The target is a DUF2513 domain-containing protein from Bacillus. Its binding site spans helical surfaces and an adjoining loop and strand, with exposed hydrophobic side chains bordered by charged ones.

Target sequence: MELKPEIVRDILLTIEATKPRNKILKLSDLHRFAVSKQYILDDVLYTVEKLVEAEFIKADLDKIEVGQMTYNGHMFLETIKDRNVWEKTKAVVSKVEGVSLSILTDVASSILKSYLIKE

Starting design, a 90-residue helical minibinder: QSEINKLIRKVVKFLSKSPDRKDRDFLLDLFQEFDEIQDNADEDDDEFYEELREKFEKALKKFLKKLKKEKKKRKKGGDDKKKKKKKKKQ

Co-folded model of the target and the binder:
Amino acid sequence: MELKPEIVRDILLTIEATKPRNKILKLSDLHRFAVSKQYILDDVLYTVEKLVEAEFIKADLDKIEVGQMTYNGHMFLETIKDRNVWEKTKAVVSKVEGVSLSILTDVASSILKSYLIKE
Amino acid sequence: QSEINKLIRKVVKFLSKSPDRKDRDFLLDLFQEFDEIQDNADEDDDEFYEELREKFEKALKKFLKKLKKEKKKRKKGGDDKKKKKKKKKQ
């Protein structure tokens, strides 16, 4: 199973959007998310698992309860919120077979730094 | 709880082949029930929640059986065509 970058970004955006009420996203919420975005639910759950392993989010994988983003998750989301950074990140990682979250993170960070330095 | 989690993961894995709209509505109801069961996991001693978990496990097994039957029908249809060609040549 392969990590899909659009699912990574959309999950983090969804968690951010629901945090005013400190809401926990449950399996039914992830199903609604997958349906609305036309994602496969298994890909969504795989992405949640990888985000937990990377310590970008906190979740209970047995109960399927997705909680808060960590500090590192927030920092990563802020990097990829920028549309120019994100589109270039996707373009770079599309050339690589088997994108990992660490590769996605490193590429996004490098592209952001390149914009800051060119100024 | 462990058995329910295993069954739900199997259901999700079978769905990776794009469920139709009616399955999406049924799955929403199913997953909402899963959510409720997980919310009350600490109520192991409550007879009501034990019954709810048992009924839900049965529902999951039934739905999984339906999905496996649908996969077998697709595979059997193709195999039947090959078997008929083989038998005619013999």
């Amino acid at each position: 199973m392969e990590l899909k970058p659009e699912i990574v970004r959309d999950i983090l955006l969804t968690i951010e959007a629901t945090k005013p009420r400190n809401k926990i996203l449950k399996l039914s919420d992830l199903h609604r998310f997958a349906v609305s975005k036309q994602y496969i639910l298994d890909d969504v759950l795989y992405t949640v698992e990888k985000l937990v392993e990377a310590e970008f989010i906190k979740a209970d994988l047995d109960k399927i309860e997705v909680g808060q983003m960590t500090y590192n998750g927030h920092m990563f989301l802020e990097t990829i919120k920028d549309r120019n950074v994100w589109e270039k990140t996707k373009a770079v990682v599309s050339k690589v077979e088997g994108v990992s979250l660490s590769i996605l993170t490193d590429v996004a960070s490098s592209i952001l730094k390149s914009y800051l330095i060119k100024e | 709880q462990s058995e329910i989690n295993k069954l739900i993961r199997k259901v999700v894995k079978f769905l990776s082949k794009s469920p139709d709209r009616k399955d999406r509505d049924f799955l929403l109801d199913l997953f909402q029930e899963f959510d409720e069961i997980q919310d009350n996991a600490d109520e192991d001693d409550d007879e009501f929640y034990e019954e709810l978990r048992e009924k839900f496990e049965k529902a999951l097994k039934k739905f999984l059986k339906k999905l496996k039957k649908e996969k077998k029908k697709r595979k059997k249809g193709g195999d039947d065509k090959k078997k008929k060609k083989k038998k005619k040549k013999q």

All structures and binding effects here are computed from predicted complexes, and none is measured.

On binder helix 1, Ile8 touches target Leu27, and Val12 sits against target Leu41, Asp42 and Leu45. On helix 2, Leu28 meets target His31 and Arg32, Phe31 lies among target Leu27, Ser28, His31 and Leu41, and Asp35 hydrogen-bonds to target Leu27 and Ser28. Each step substitutes binder residues in the baseline, the best design so far.

## Step 1: Phe34Trp/Leu52Met

Once Phe34Trp/Leu52Met is introduced, the predicted interaction with the target strengthens. Phe34, on helix 2, rests against target Leu27, Lys63 and Ile64. Tryptophan gives up the last of these but hydrogen-bonds to the target Lys63 backbone, plausibly through the ring NH that phenylalanine lacks. Binder Asn5 also gains a hydrogen bond to the target Leu61 backbone. Position 52, on helix 3, has no lasting target contact either way, so Trp34 is the likelier contributor, though it is not tested alone. Both substitutions enter the baseline.

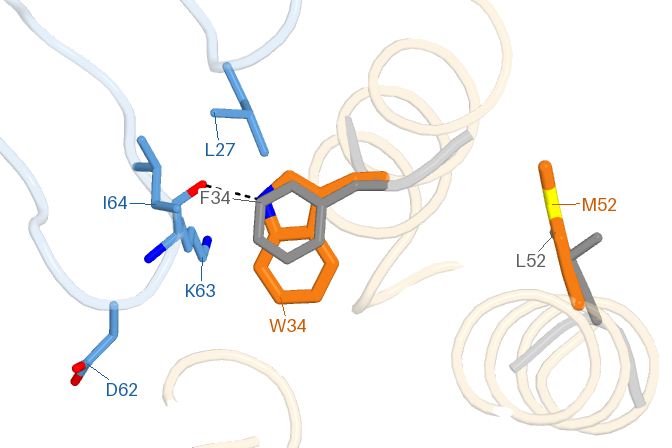
Phe34Trp/Leu52Met with target Leu27, Asp62, Lys63 and Ile64, showing old side chains in gray, new ones in orange and target residues in blue. The close-ups each come from a single predicted structure, whose polar contacts are dashed; some don't hold up in repeat predictions, and the text doesn't count them.

## Step 2: Leu28Tyr/Asp35Leu

If the binder undergoes Leu28Tyr/Asp35Leu, its complex is expected to form far less readily. The variant has no reliable pose, so only the old contacts offer clues. Asp35 hydrogen-bonds to the backbone of target Leu27 and Ser28 and to that serine's side chain, which a leucine side chain cannot do. Tyrosine may also be too bulky beside target His31 and Arg32. Either change could be responsible, and neither is kept.

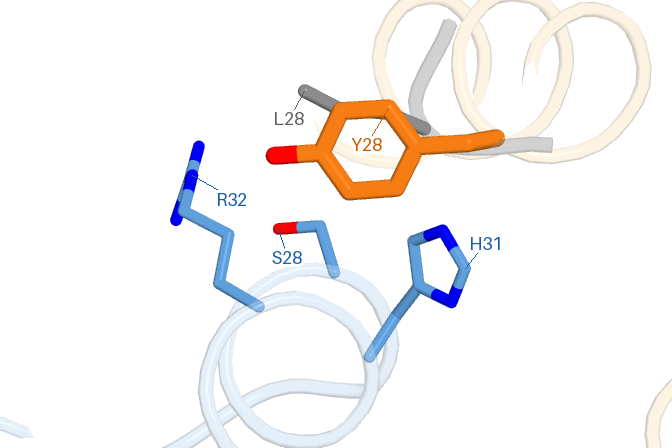
Leu28Tyr, laid onto the earlier design's pose, with target Ser28, His31 and Arg32.

## Step 3: Lys17Leu/Leu28Gly

The Lys17Leu/Leu28Gly variant is predicted to bind less tightly than the baseline. Lys17, on helix 1, leans on target Ile40, whereas leucine finds no steady partner. Gly28 only grazes target His31 and no longer reaches target Arg32. Lost packing at either position could explain the decline, and glycine may also loosen helix 2. The baseline stands.

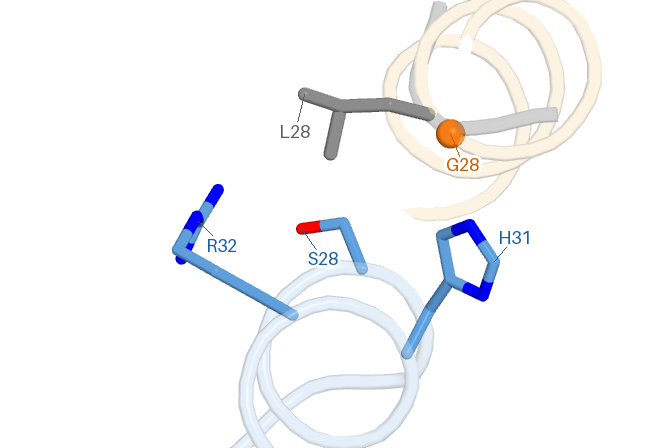
Leu28Gly with target Ser28, His31 and Arg32.

## Step 4: Leu28Asn/Asp35Lys

Modelling Leu28Asn/Asp35Lys suggests much poorer binding, and the pair is dropped. No dependable placement emerges. Asparagine puts a polar group where leucine supplied hydrophobic packing. Lysine removes the hydrogen-bond acceptors of Asp35 and would bring positive charge near target Lys26. Both are plausible causes.

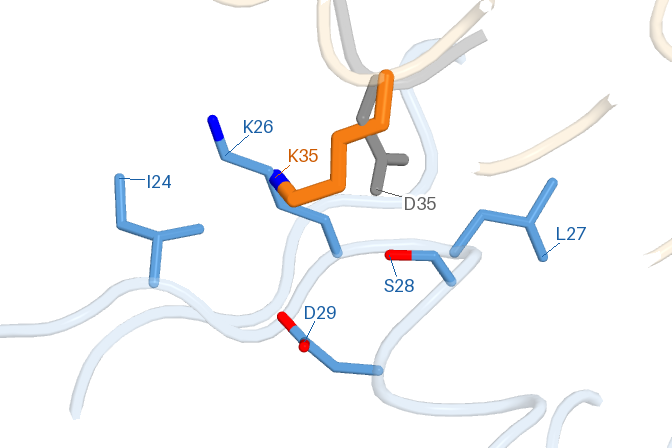
Asp35Lys, laid onto the earlier design's pose, with target Ile24, Lys26, Leu27, Ser28 and Asp29.

## Step 5: Leu28Met

After Leu28Met, the binder shows a large loss in predicted affinity relative to the baseline. Methionine still touches target His31 and Arg32 and adds target Ser28. Elsewhere, however, binder Lys17, Arg24 and Leu27 lose their packing against target Ile40, Val35 and His31, respectively. The longer side chain may shift how the helices sit, making a conservative substitution costly. Leu28 stays.

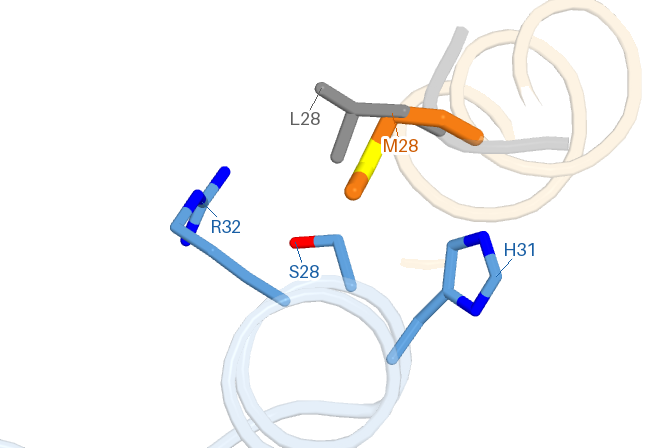
Leu28Met with target Ser28, His31 and Arg32.

## Step 6: Arg24His/Asp35Tyr

The model suggests that Arg24His/Asp35Tyr leaves affinity far lower than before. The variant's position on the target is uncertain. In the baseline, Arg24 on helix 2 touches target Val35 and makes a backbone hydrogen bond to target His31. Histidine might disturb this, while tyrosine probably cannot reproduce the hydrogen bonds of the compact Asp35 carboxylate. Neither is carried forward.

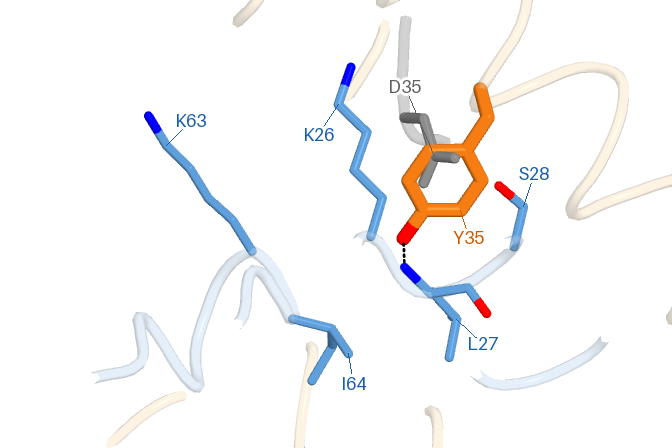
Asp35Tyr with target Lys26, Leu27, Ser28, Lys63 and Ile64.

## Step 7: Val12Ala

Once Val12Ala is introduced, the modelled interaction strengthens. Alanine keeps valine's contacts with target Leu41 and Asp42 but lets go of target Leu45. Meanwhile binder Lys13 comes against target Asp42, and binder Leu28 reaches target Ser28. A smaller side chain on helix 1 seems to let neighboring residues settle closer to the target. Ala12 joins the baseline.

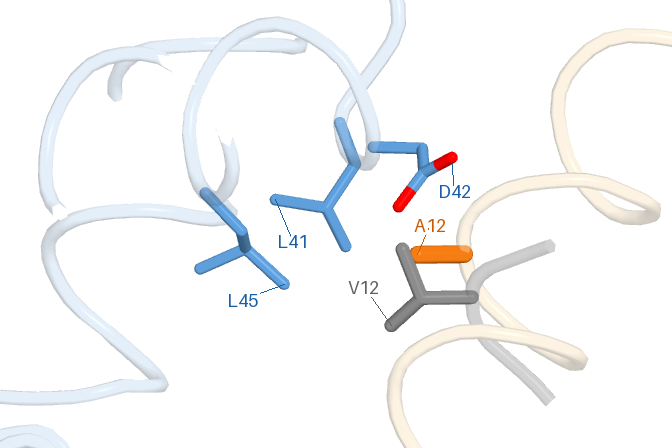
Val12Ala with target Leu41, Asp42 and Leu45.

## Step 8: Arg9Leu

If the binder undergoes Arg9Leu, its complex is expected to form about as readily. Arg9, on helix 1, hydrogen-bonds to the target Leu61 backbone in the starting design, but now forms salt bridges with target Asp42 and Glu49 and touches target Leu45. Leucine retains only the packing, and binder Leu15 gains contact with target Leu41. That may offset the salt bridges, or they may be worth little in water. The baseline keeps Arg9.

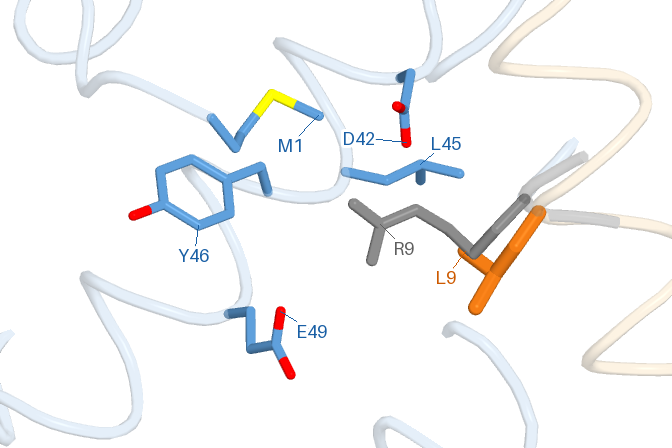
Arg9Leu with target Met1, Asp42, Leu45, Tyr46 and Glu49.

## Step 9: Arg9Tyr/Asp35Ala

The Arg9Tyr/Asp35Ala variant is predicted to bind far less tightly than the baseline and is set aside. It yields no trustworthy pose. Since losing the Arg9 charge is tolerated in step 8, suspicion falls on removing the Asp35 carboxylate from target Leu27 and Ser28. A poor fit for the bulky Tyr9 cannot be excluded.

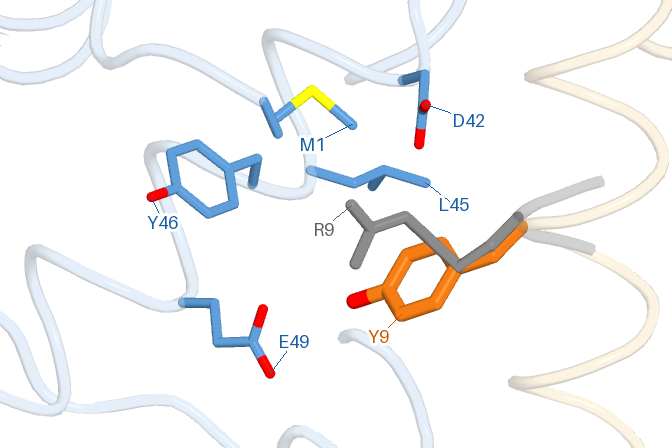
Arg9Tyr with target Met1, Asp42, Leu45, Tyr46 and Glu49.

## Step 10: Leu28Gly/Phe31Ala

Modelling Leu28Gly/Phe31Ala suggests much poorer binding. Ala31 still meets target Leu27 and Ser28 but loses the ring's reach to target His31 and Leu41, while Gly28 merely brushes target His31. Contacts rearrange elsewhere: binder Leu27 finds target Leu41, for example, and binder Asn5 loses its hydrogen bond to target Asp62. Together the truncations probably hollow out the center of the interface. Neither is kept.

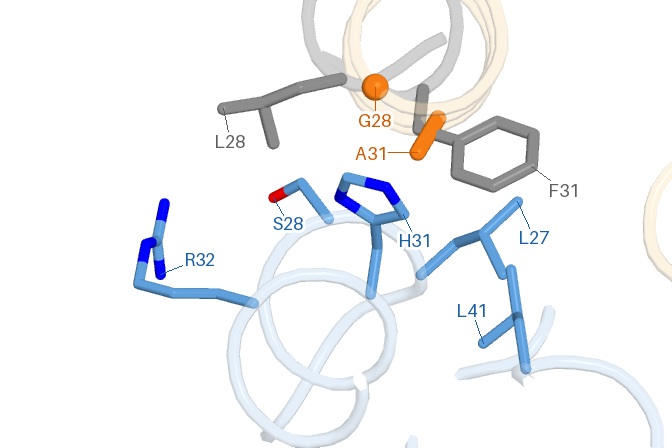
Leu28Gly/Phe31Ala with target Leu27, Ser28, His31, Arg32 and Leu41.

## Step 11: Ile8Met

After Ile8Met, the binder shows a large loss in computed affinity. Ile8 nestles against target Leu27 and Ile64, whereas the methionine variant cannot be placed with confidence. Both side chains are hydrophobic, so this patch may need the compact, branched shape of isoleucine. Ile8 stays.

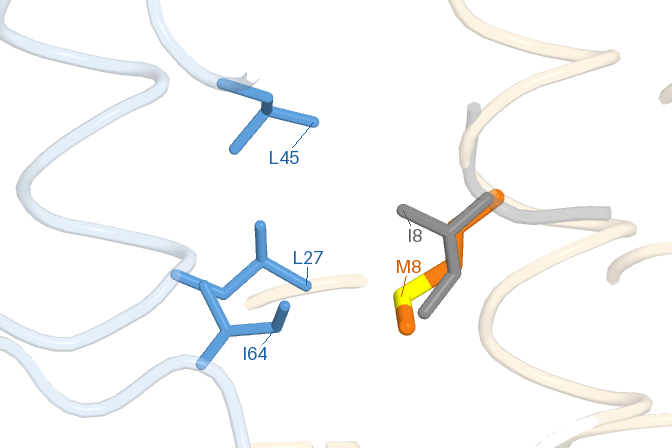
Ile8Met with target Leu27, Leu45 and Ile64.

## Step 12: Asn5Arg

The model suggests that Asn5Arg leaves affinity about where it was. Asn5, early in helix 1, hydrogen-bonds to the backbone of target Leu61 and Asp62. Arginine keeps the bond to target Leu61, packs against that residue and forms salt bridges with target Glu49 and Asp62. However, binder Ile8 loses target Ile64, and binder Arg24 loses target Val35. Gains and losses appear to cancel, and the baseline is unchanged.

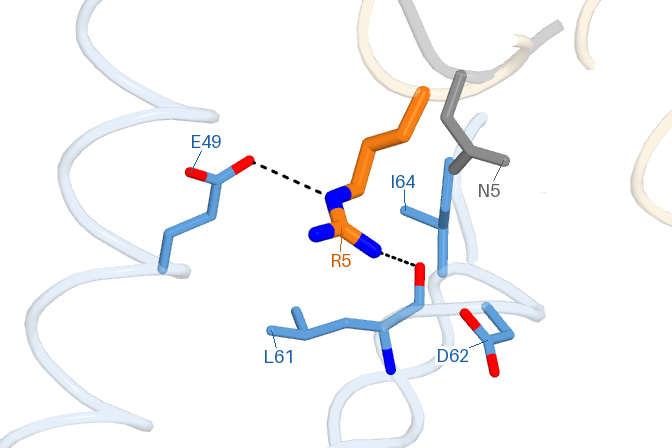
Asn5Arg with target Glu49, Leu61, Asp62 and Ile64.

## Step 13: Phe31Tyr

Once Phe31Tyr is introduced, the predicted interaction weakens. Either ring lies against target Leu27, Ser28, His31 and Leu41, so the contacts do not explain the difference. Partly burying a hydroxyl may carry a cost in this particular setting. Phe31 is retained.

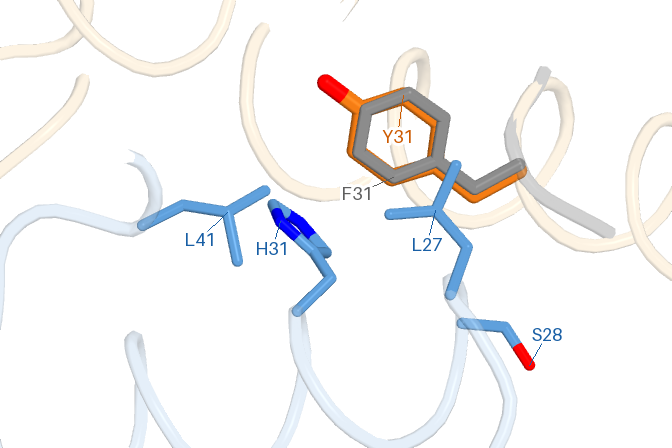
Phe31Tyr with target Leu27, Ser28, His31 and Leu41.

## Step 14: Arg24Gln

If the binder undergoes Arg24Gln, its complex is expected to form about as readily. Glutamine loses packing against target His31 but preserves the backbone hydrogen bond to it and the contact with target Val35. A backbone bond needs no particular side chain, which may explain the tolerance. The baseline keeps Arg24.

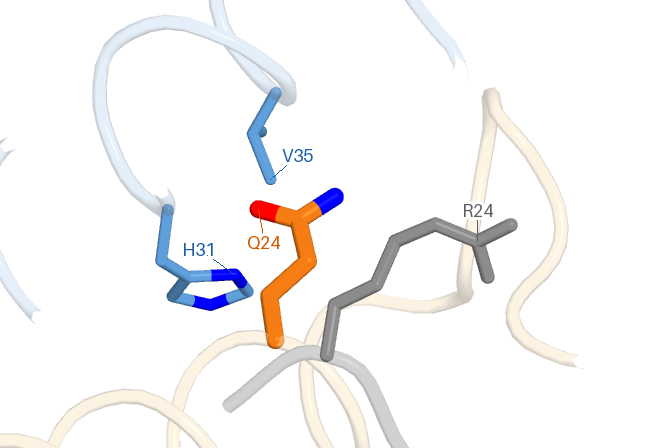
Arg24Gln with target His31 and Val35.

## Step 15: Ala12Pro/Phe31Tyr

The Ala12Pro/Phe31Tyr variant is predicted to bind about as tightly as the baseline. Tyr31 keeps the partners of phenylalanine. Pro12 touches target Leu41 but leaves target Asp42, which gains packing from binder Arg9 and a salt bridge with binder Lys13. Because Phe31Tyr alone is unfavorable, proline appears to compensate, perhaps by adjusting helix 1, despite its usual tendency to disrupt helices. The pair is not adopted.

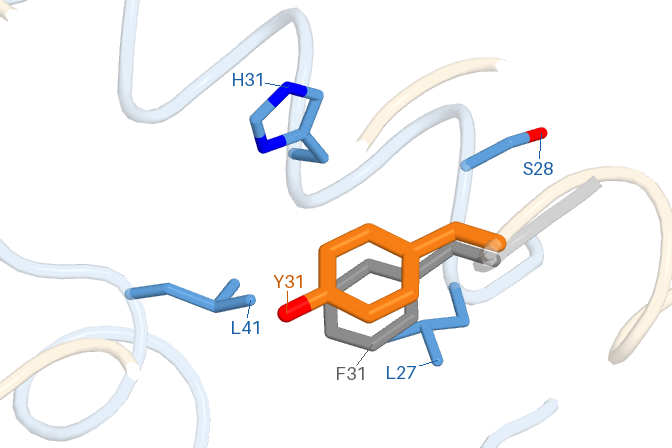
The Phe31Tyr substitution with target Leu27, Ser28, His31 and Leu41.

## Step 16: Ala12Ile/Pro19Arg

Modelling Ala12Ile/Pro19Arg suggests poorer binding. Ile12 keeps target Leu41 and trades target Asp42 for target Leu27 and Leu45. Binder Ile8 loses target Leu27 and Ile64, and binder Arg9 loses its salt bridge with target Asp42. Arg19, in a loop where proline has no steady contact, only skims target Gln38, Tyr39 and Ile40. Bulk at position 12 may prop helix 1 away, consistent with step 7, though Arg19 could contribute. Both are discarded.

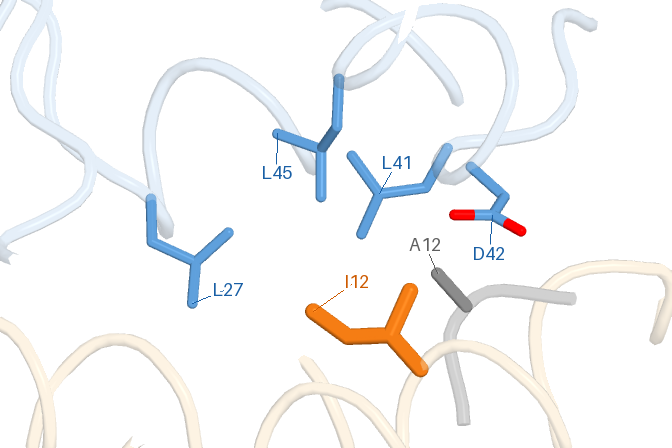
Ala12Ile with target Leu27, Leu41, Asp42 and Leu45.

## Step 17: Lys84Asn

After Lys84Asn, the binder shows rough parity in predicted affinity with the baseline. Position 84 lies on helix 3, and neither side chain makes lasting contact with the target, which probably explains the indifference. Lys84 remains.

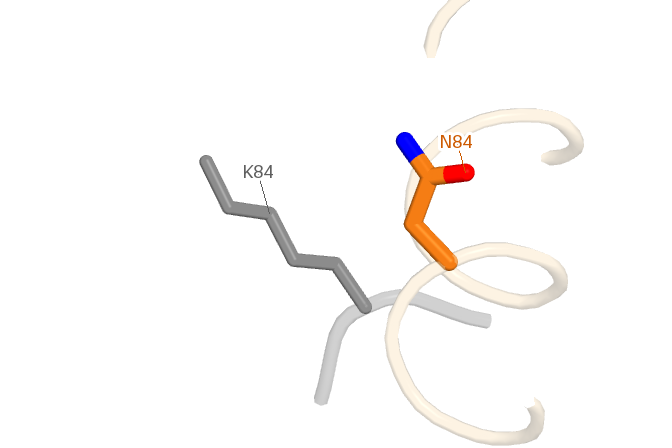
Lys84Asn, with the old binder laid onto the new pose and no target residue close enough to draw.

## Step 18: Arg9Leu/Lys82Gly

The model suggests that Arg9Leu/Lys82Gly leaves affinity essentially where it was. As in step 8, Leu9 keeps target Leu45 and gives up the salt bridges to target Asp42 and Glu49, while binder Leu15 gains target Leu41. Position 82, on helix 3, has no steady target partner before or after. Neither substitution is carried forward.

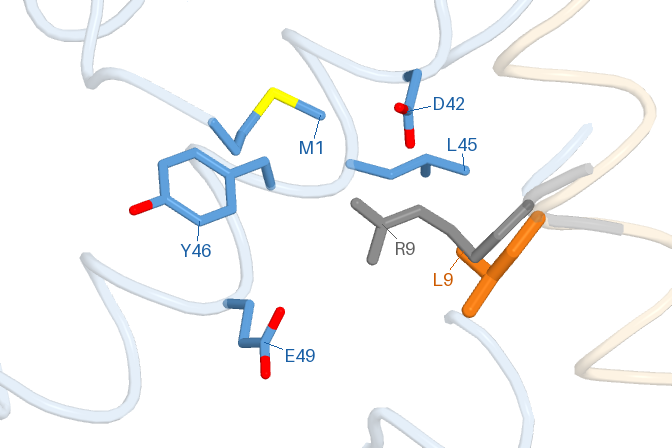
Arg9Leu beside target Met1, Asp42, Leu45, Tyr46 and Glu49.

## The final design and what the target wants

The best design is the baseline from step 7, Val12Ala/Phe34Trp/Leu52Met. It is predicted to bind far better than the start, with a confidently modelled interface.

Final sequence: QSEINKLIRKVAKFLSKSPDRKDRDFLLDLFQEWDEIQDNADEDDDEFYEEMREKFEKALKKFLKKLKKEKKKRKKGGDDKKKKKKKKKQ

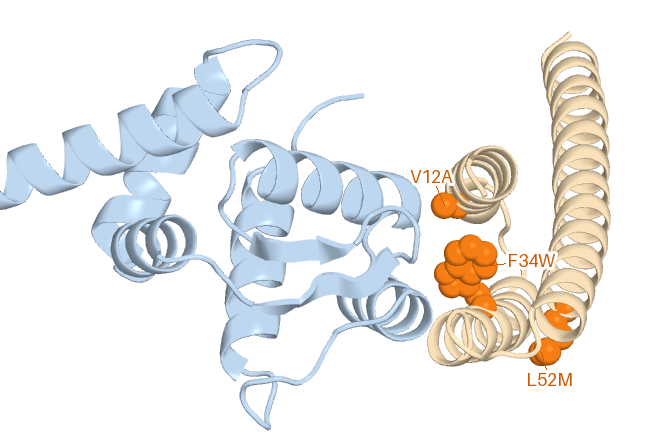
The whole final complex, with the target in pale blue, the binder in pale orange and side chains that differ from the start as orange spheres.

The predictions favor a closely fitted hydrophobic center: binder Ile8 against target Leu27 and Ile64, binder Leu28 against target Ser28, His31 and Arg32, and binder Phe31 between target Leu27 and Leu41. Beside it they favor a small residue at position 12, facing target Leu41 and Asp42. They also support Trp34, which combines packing with a hydrogen bond to the target Lys63 backbone, and Asp35, which accepts hydrogen bonds from target Leu27 and Ser28. Evidence for these last two comes only from paired substitutions, though every variant lacking Asp35 fares far worse.

Binder positions 5, 9 and 24 are more forgiving, and adding or removing salt bridges at 5 or 9 need not change predicted binding. The changes late in helix 3 make little difference. The predictions argue against methionine at 8 or 28, tyrosine alone at 31, stripping the central side chains, replacing Asp35 and, more tentatively, adding bulk at 12.